The binder covers a surface of a GCN5-like N-acetyltransferase from Rhodanobacteraceae where strands, loops and helices meet, mixing hydrophobic side chains with several arginines. An 81-residue minibinder faces it mainly with its first helix and third strand. Every structure and effect described here is computed, not measured.

Target sequence: MIPDHNNRDAVATPPDALRVVPAEPSLHPALLRLRVRPAQRDRVGAMADLLADVTQCPGSEPMAIMHGDAPIGYYRIDASARSVAGRDFAQPAQGLRSLFVDADWQGRGLGARAVALLLEDLAMRHPATRLLVLTVDCDNRAATRMYQRAGFVDGGARYHGGRCGPQQLLLRALP

Starting binder, the first lead: MRRLVSATLKRRREGDDVVFEVTYTFEDGGRTETRELRASAKVPPAKNLRAIAEAILFEVPGVEAEVDEEELRLRVRPRRD

Modelled complex:
């Protein structure tokens, strides 16, 4: 067994080593080890609960954000934006939930790169979908800016009843 | 039941944001409601308009929205039967 201590190789890894894949059961042990910063725990919840919630949402797709062979983040695509927005949209719409990057990998722009990749993945695997919808806490300015730069707009709707205060609805036209 | 007669759209730049000010006019005495929706100024305007149109359709029942991507125009009107 060779210890992984070569910092030069890790630093030299090209940016396109990042990819998104379905979170198949074989990835679950590694996904369960993902760490959420304490300040984000209320927004994300425990990874075990996130994976368990998928079994209660038919048609949802748990996804892993991969760096090389290691998962470094997670998100979920719901078959319908209704699970996010509480009602249907005029066009075929899916929901994006629970996007986060492991605490040790944050601060590197990887969330924004993951959003770009998941939009490409949706266009390939769900070509009929016209809208991607998510909610974000109104006080989470960093996430709001990240999504807006990826083409999401603030729809003006506010939701109360989340654990962390009011949330805003963001919408992105697809493709 | 309150029916939408028309909607007007203004946009302005605020730093890195584009703010869309939508004013809805209703039949009952010509009442108006105004809302501000925000998008990134770094995203192509046509993509922003499509997303704004969907937000309007989500919030206002019984309307149609048409996006003209070449003229960068959004038109909202009551849905025809």
């Amino acid at each position: 067994m060779i210890p992984d201590h070569n910092n030069r190789d890790a630093v030299a890894t090209p940016p396109d080593a990042l990819r998104v894949v379905p979170a198949e059961p074989s990835l679950h042990p590694a996904l369960l080890r993902l760490r959420v910063r304490p300040a984000q725990r209320d927004r994300v919840g425990a990874m075990a609960d996130l994976l368990a919630d998928v079994t209660q949402c038919p048609g949802s797709e748990p996804m892993a954000i991969m760096h090389g062979d290691a998962p470094i983040g997670y998100y979920r695509i719901d078959a319908s934006a209704r699970s996010v927005a509480g009602r249907d949209f005029a066009q075929p719409a899916q929901g994006l939930r629970s996007l986060f990057v492991d605490a040790d990998w944050q601060g590197r722009g990887l969330g924004a790169r993951a959003v770009a990749l998941l939009l490409e993945d949706l266009a390939m695997r769900h070509p009929a979908t016209r809208l991607l919808v998510l909610t974000v806490d109104c006080d989470n300015r960093a996430a709001t800016r990240m999504y807006q730069r990826a083409g999401f707009v603030d729809g003006g709707a506010r939701y109360h009843g989340g654990r962390c205060g009011p949330q805003q609805l963001l919408l992105r036209a697809l493709p | 039941m309150r029916r939408l007669v028309s909607a007007t759209l203004k946009r302005r730049r605020e730093g890195d944001d584009v703010v869309f000010e939508v004013t809805y006019t209703f039949e009952d005495g010509g009442r108006t409601e105004t809302r501000e929706l925000r998008a990134s100024a770094k995203v192509p305007p046509a993509k922003n308009l499509r997303a704004i149109a969907e937000a309007i359709l989500f919030e206002v029942p019984g309307v149609e929205a048409e996006v003209d991507e070449e003229e960068l125009r959004l038109r909202v009107r009551p849905r025809r039967d």

## Trial 1: R38H/E54L

The complex bearing R38H/E54L is predicted to be far looser than with the current lead. In the lead, binder strand residue R38 shares a backbone hydrogen bond with target D154, and helix residue E54 rests against target Q91 and L131. The variant cannot be placed reliably, and this trial cannot separate the two replacements.

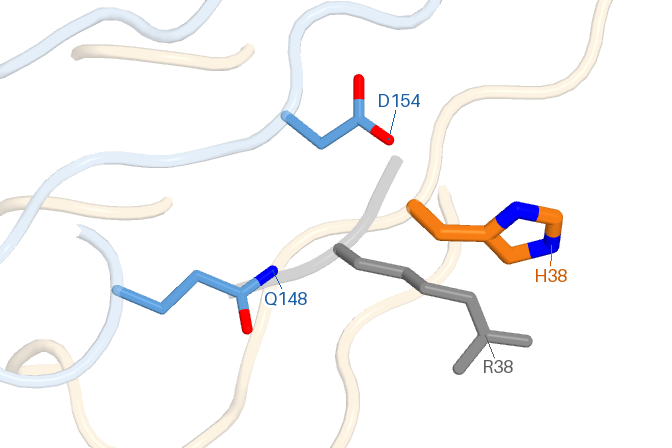
R38H laid onto the earlier pose near target Q148 and D154, with the old side chain gray, the new one orange and target residues blue. Dashes in these pictures mark polar contacts in a single prediction; the text goes by what most predictions agree on, which may be fewer bonds.

## Trial 2: F58M

The F58M change greatly hurts predicted binding. F58, in the binder's helix, nestles among target A85, R87, F89 and L169 and hydrogen-bonds to R87 through the backbone. Methionine keeps all but the A85 contact, which suggests that a flexible hydrophobic chain cannot stand in for a broad, rigid ring.

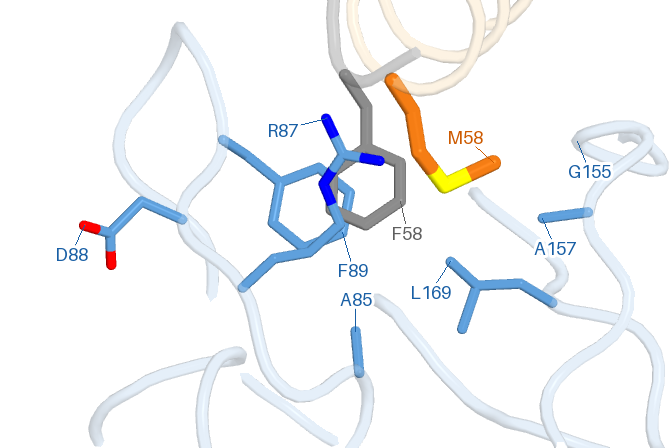
F58M among target A85, R87, F89 and L169.

## Trial 3: F58K

With F58K, the modelled association deteriorates sharply. No dependable binding arrangement emerges. Lysine removes the ring and would bring a positive charge into a largely hydrophobic site beside target R87, both plausible costs.

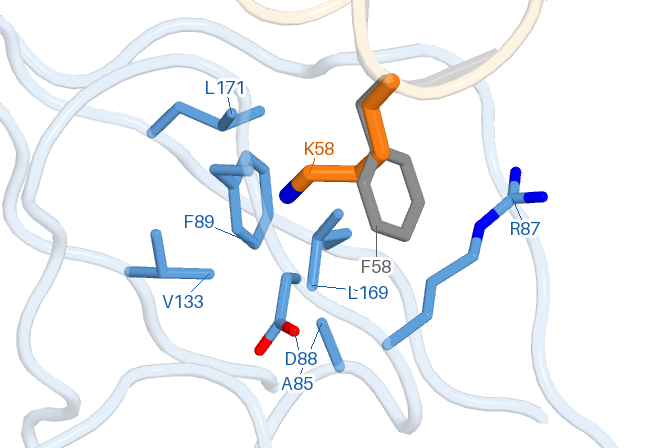
F58K laid onto the earlier pose near target R87, F89 and L169.

## Trial 4: E54L

The binder bearing E54L alone falls far short of the current lead in prediction. Again its placement is uncertain, so this replacement could account for the first trial without R38H. A bulky, branched side chain may fit poorly beside target Q91 and L131.

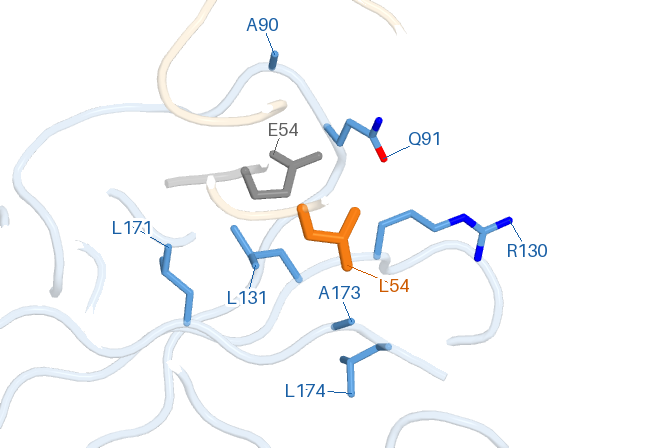
E54L near target A90, Q91 and L131.

## Trial 5: A55F

The complex bearing A55F is predicted to be tighter, and this variant becomes the current lead. Binder helix residue A55 touches target G155 and L171; phenylalanine keeps both and reaches L169. The ring probably fills space that alanine leaves empty over this hydrophobic strand surface. Elsewhere, binder R35 gains a hydrogen bond to the target G155 backbone, while binder I52 loses target V153.

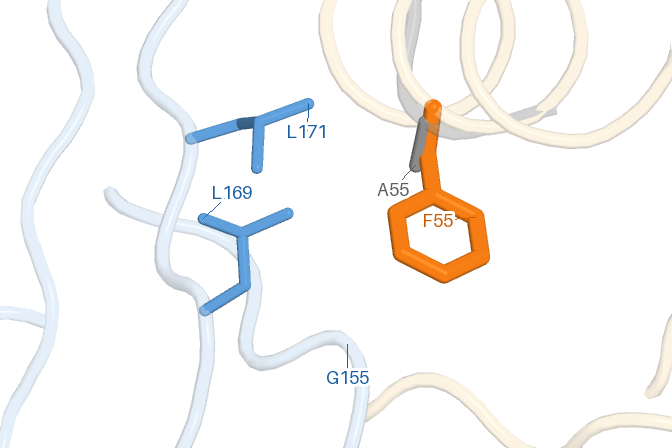
A55F against target G155, L169 and L171.

## Trial 6: S40H/N48S

The S40H/N48S change is expected to hurt binding severely. Binder strand residue S40 grazes target Q148 and R149, whereas histidine grazes only Q148. Helix position 48 skims target G151 and V153 before and after. Binder R35 and L57 lose their contacts and R2 approaches the like-charged target R87, but these shifts do not clearly explain so large a drop.

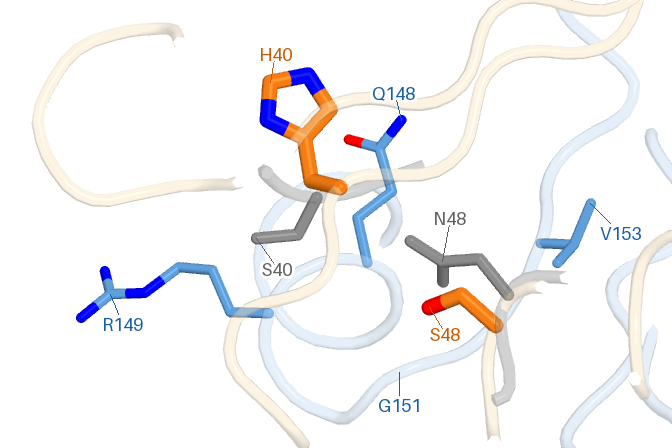
S40H/N48S near target Q148, R149, G151 and V153.

## Trial 7: R35V/L37R

With R35V/L37R, the modelled association holds, and the lead is unchanged. Both positions lie on the binder's third strand. Valine gives up the hydrogen bond to the target G155 backbone, but R37 supplies one, while losing leucine's contact with target V153. One arginine may simply substitute for the other.

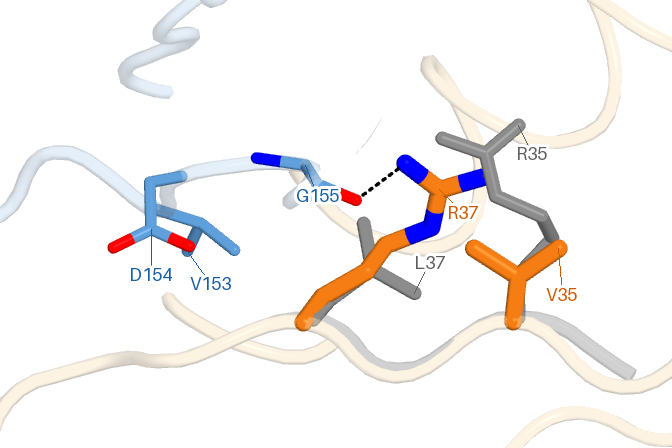
R35V/L37R beside target V153, D154 and G155.

## Trial 8: F58E

The binder bearing F58E is predicted to underperform the current lead by a wide margin. Glutamate keeps target F89 but leaves A85, R87 and L169, touching A90 and L131 and hydrogen-bonding to the A90 and Q91 backbone. These polar bonds apparently cannot repay the loss of the ring.

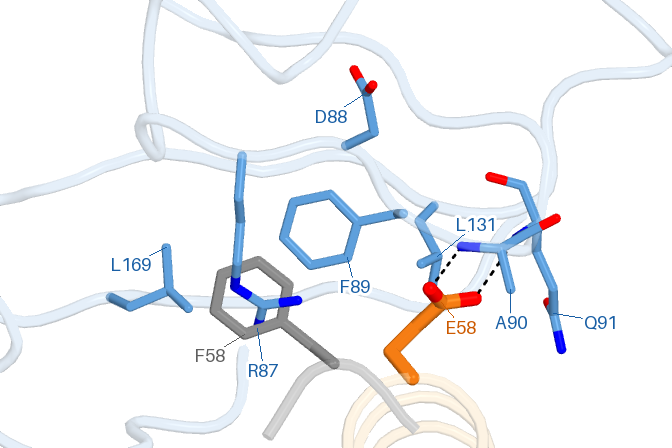
F58E near target F89, A90, Q91 and L131.

## Trial 9: D17E/V43L

The complex bearing D17E/V43L is computed to be much looser than with the current lead. Binder D17, on the second strand, forms a salt bridge with target R145; the longer glutamate hydrogen-bonds to target Q148 instead. Loop position 43 touches target G151 either way, while binder L57 loses target A90. The broken salt bridge is a plausible cause, though neither replacement is tested alone.

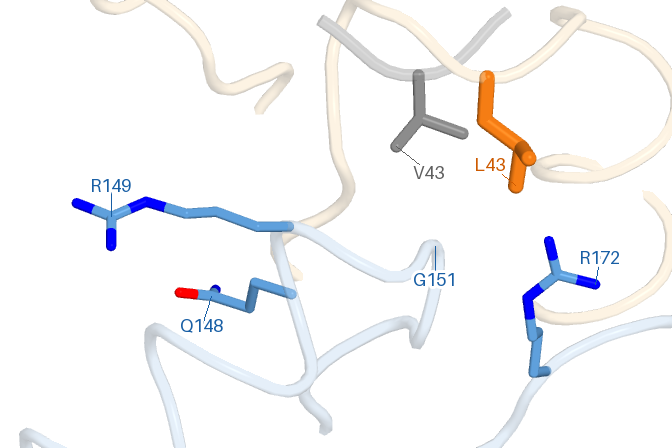
V43L near target Q148, R149 and G151.

## Trial 10: R38N/K47R

The R38N/K47R change is neutral for predicted binding and is not carried forward. Binder N38 keeps the backbone pairing with target D154, which needs no particular side chain, and adds a hydrogen bond to that backbone. In the helix, R47 behaves like lysine, bonding to the target P175 backbone while lying against the like-charged target R172.

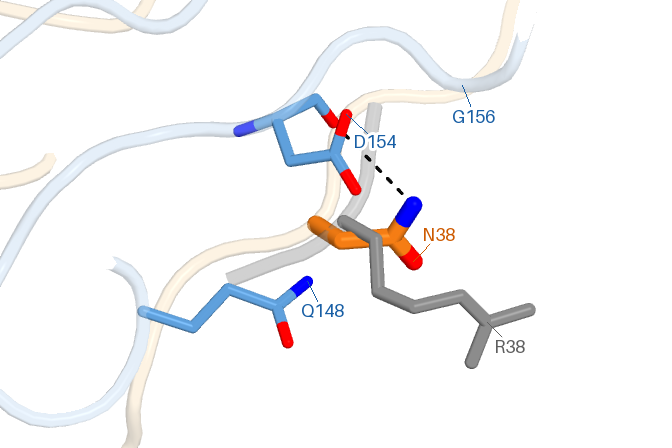
R38N near target Q148, D154 and G156.

## Trial 11: E54A/E59D

With E54A/E59D, the modelled association improves, making this the current lead, with A55F retained. Binder A54 keeps target L131 and releases Q91. Further along the helix, E59 only brushes target R87, whereas D59 forms a salt bridge with target R158. Binder F55 also reaches target L170, although R35 loses its hydrogen bond. The new charge pair and the smaller residue at 54 may each contribute.

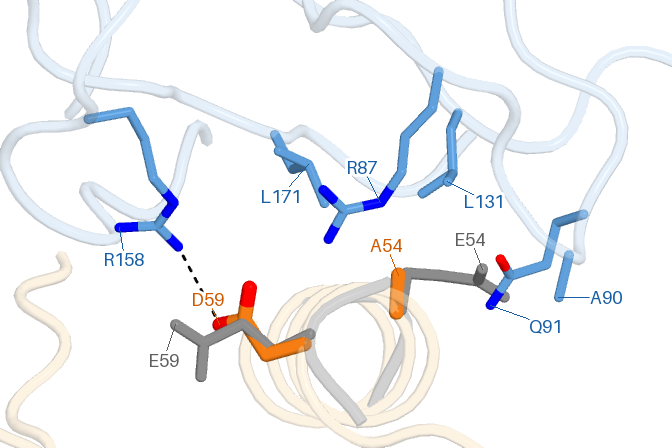
E54A/E59D near target Q91, L131, R87 and R158.

## Trial 12: F55L/F58E

The binder bearing F55L/F58E does far worse than the current lead in prediction. Binder F55 spans target V153 to G155 and L169 to L171; leucine retains only G155 and L171. Binder E58 forms a salt bridge with target R87 and hydrogen bonds to A90 and Q91, but leaves A85 and L169. Even a complementary charge seems unable to make up for the missing rings.

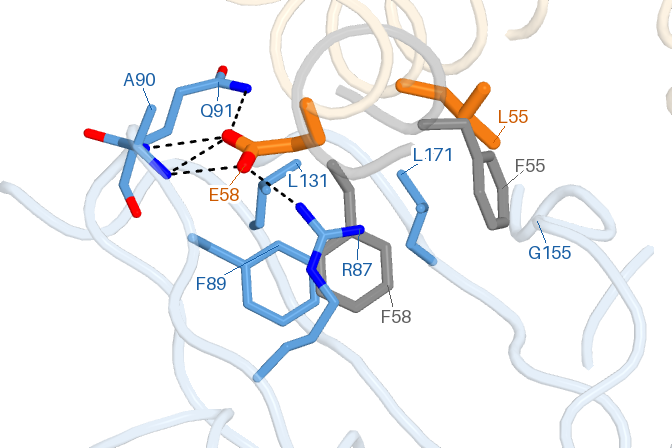
F55L/F58E near target R87, F89, G155 and L171.

## Trial 13: F55A

The complex bearing F55A is predicted to be looser than with the current lead. Of the ring's broad footprint, only target L171 remains, and binder I52 replaces N48 against target V153. This reversal supports the inference that the ring helps by covering the target's strands.

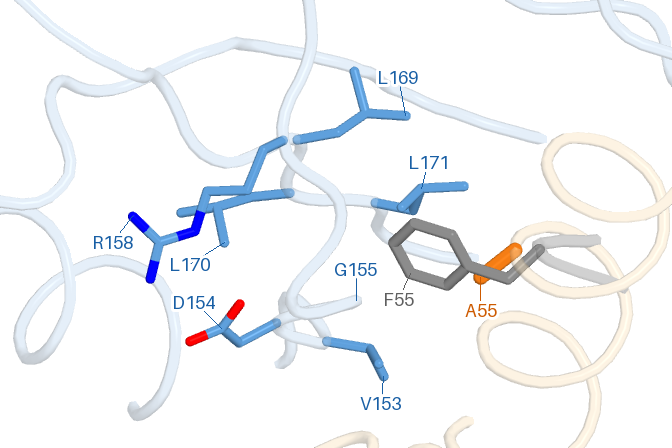
F55A near target V153, G155, L169 and L171.

## Trial 14: A51E

The A51E change badly hurts predicted binding. Binder helix residue A51 sits against target V153 and L171, and the variant has no trustworthy placement. Glutamate is probably too large and too charged for this close hydrophobic contact.

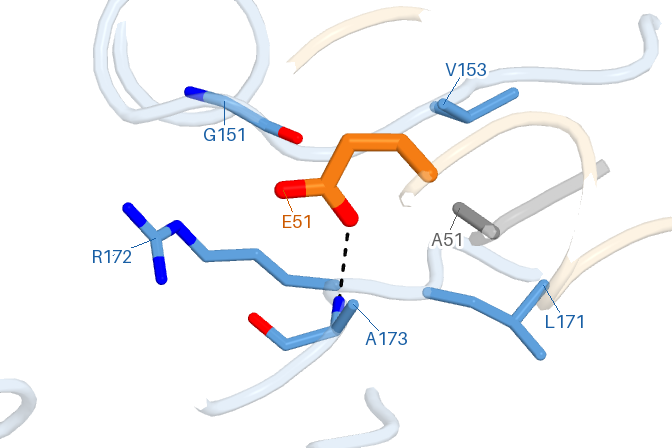
A51E near target V153 and L171.

## Trial 15: E27A

With E27A, the modelled association stays about the same, as does the lead. Neither side chain makes a lasting target contact from this binder loop, so little effect is unsurprising.

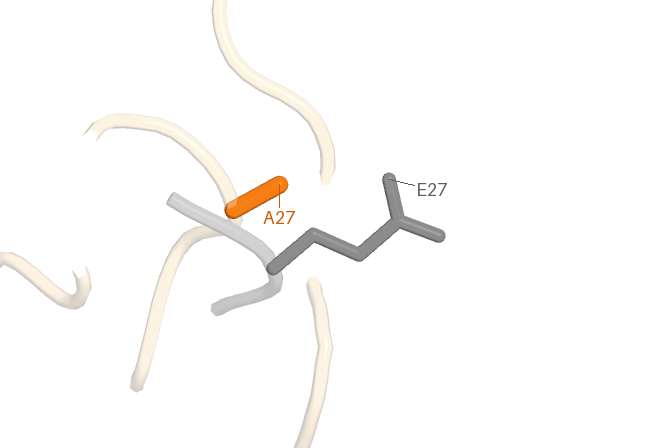
E27A, with no target residue close enough to be drawn.

## Trial 16: V43Q/R50Y

The binder bearing V43Q/R50Y is predicted to perform like the current lead and is not adopted. Binder loop position 43 still touches target G151, while helix residue Y50 meets target A173 more lightly than arginine does. Neither contact seems to depend much on the original side chain.

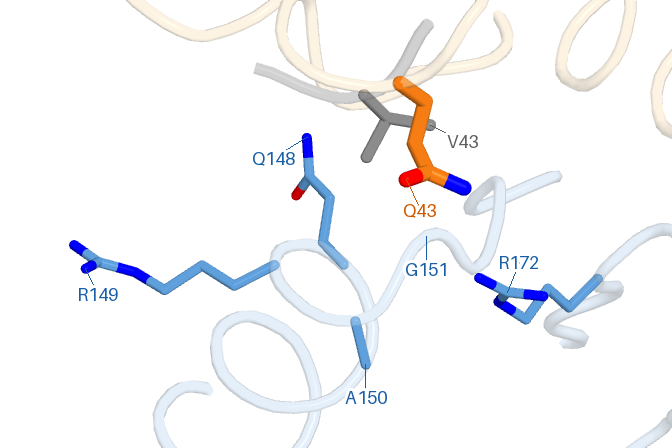
V43Q near target R149 and G151.

## The resulting design

The best design carries E54A/A55F/E59D. It has a confidently modelled interface and is predicted to bind far better than the starting binder.

Final sequence: MRRLVSATLKRRREGDDVVFEVTYTFEDGGRTETRELRASAKVPPAKNLRAIAAFILFDVPGVEAEVDEEELRLRVRPRRD

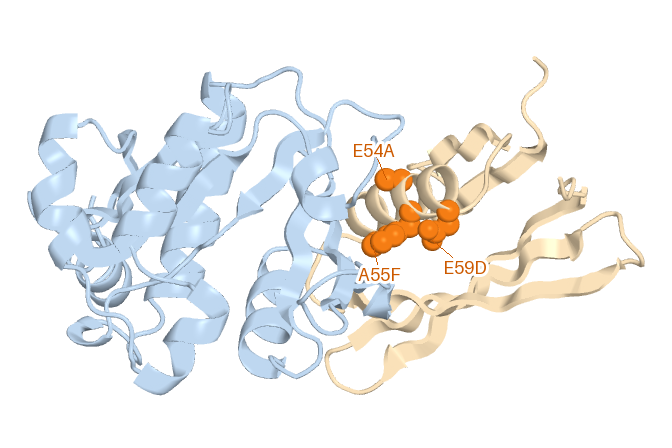
The final complex, with the target pale blue, the binder pale orange and the side chains that differ from the start as orange spheres.

## What this target wants

The predictions favor two aromatic anchors on the binder's helix: F55 over the target strands around G155, L169 and L171, and F58 among target A85, R87, F89 and L169. Beside them, they favor alanine at binder position 51, against target V153 and L171, and accommodate alanine at 54, against target L131.

Around this core, the preferred design pairs binder D17 with target R145 and binder D59 with target R158, though neither aspartate is tested alone. It also keeps the backbone pairing of binder position 38 with target D154. Binder positions 27, 35, 37, 43, 47 and 50 tolerate at least some change.

The predictions argue against shrinking either ring, placing a charge at 51 or 58, putting leucine at 54, and making the paired replacements S40H/N48S or D17E/V43L. New polar contacts do not appear to compensate for lost aromatic packing on this surface.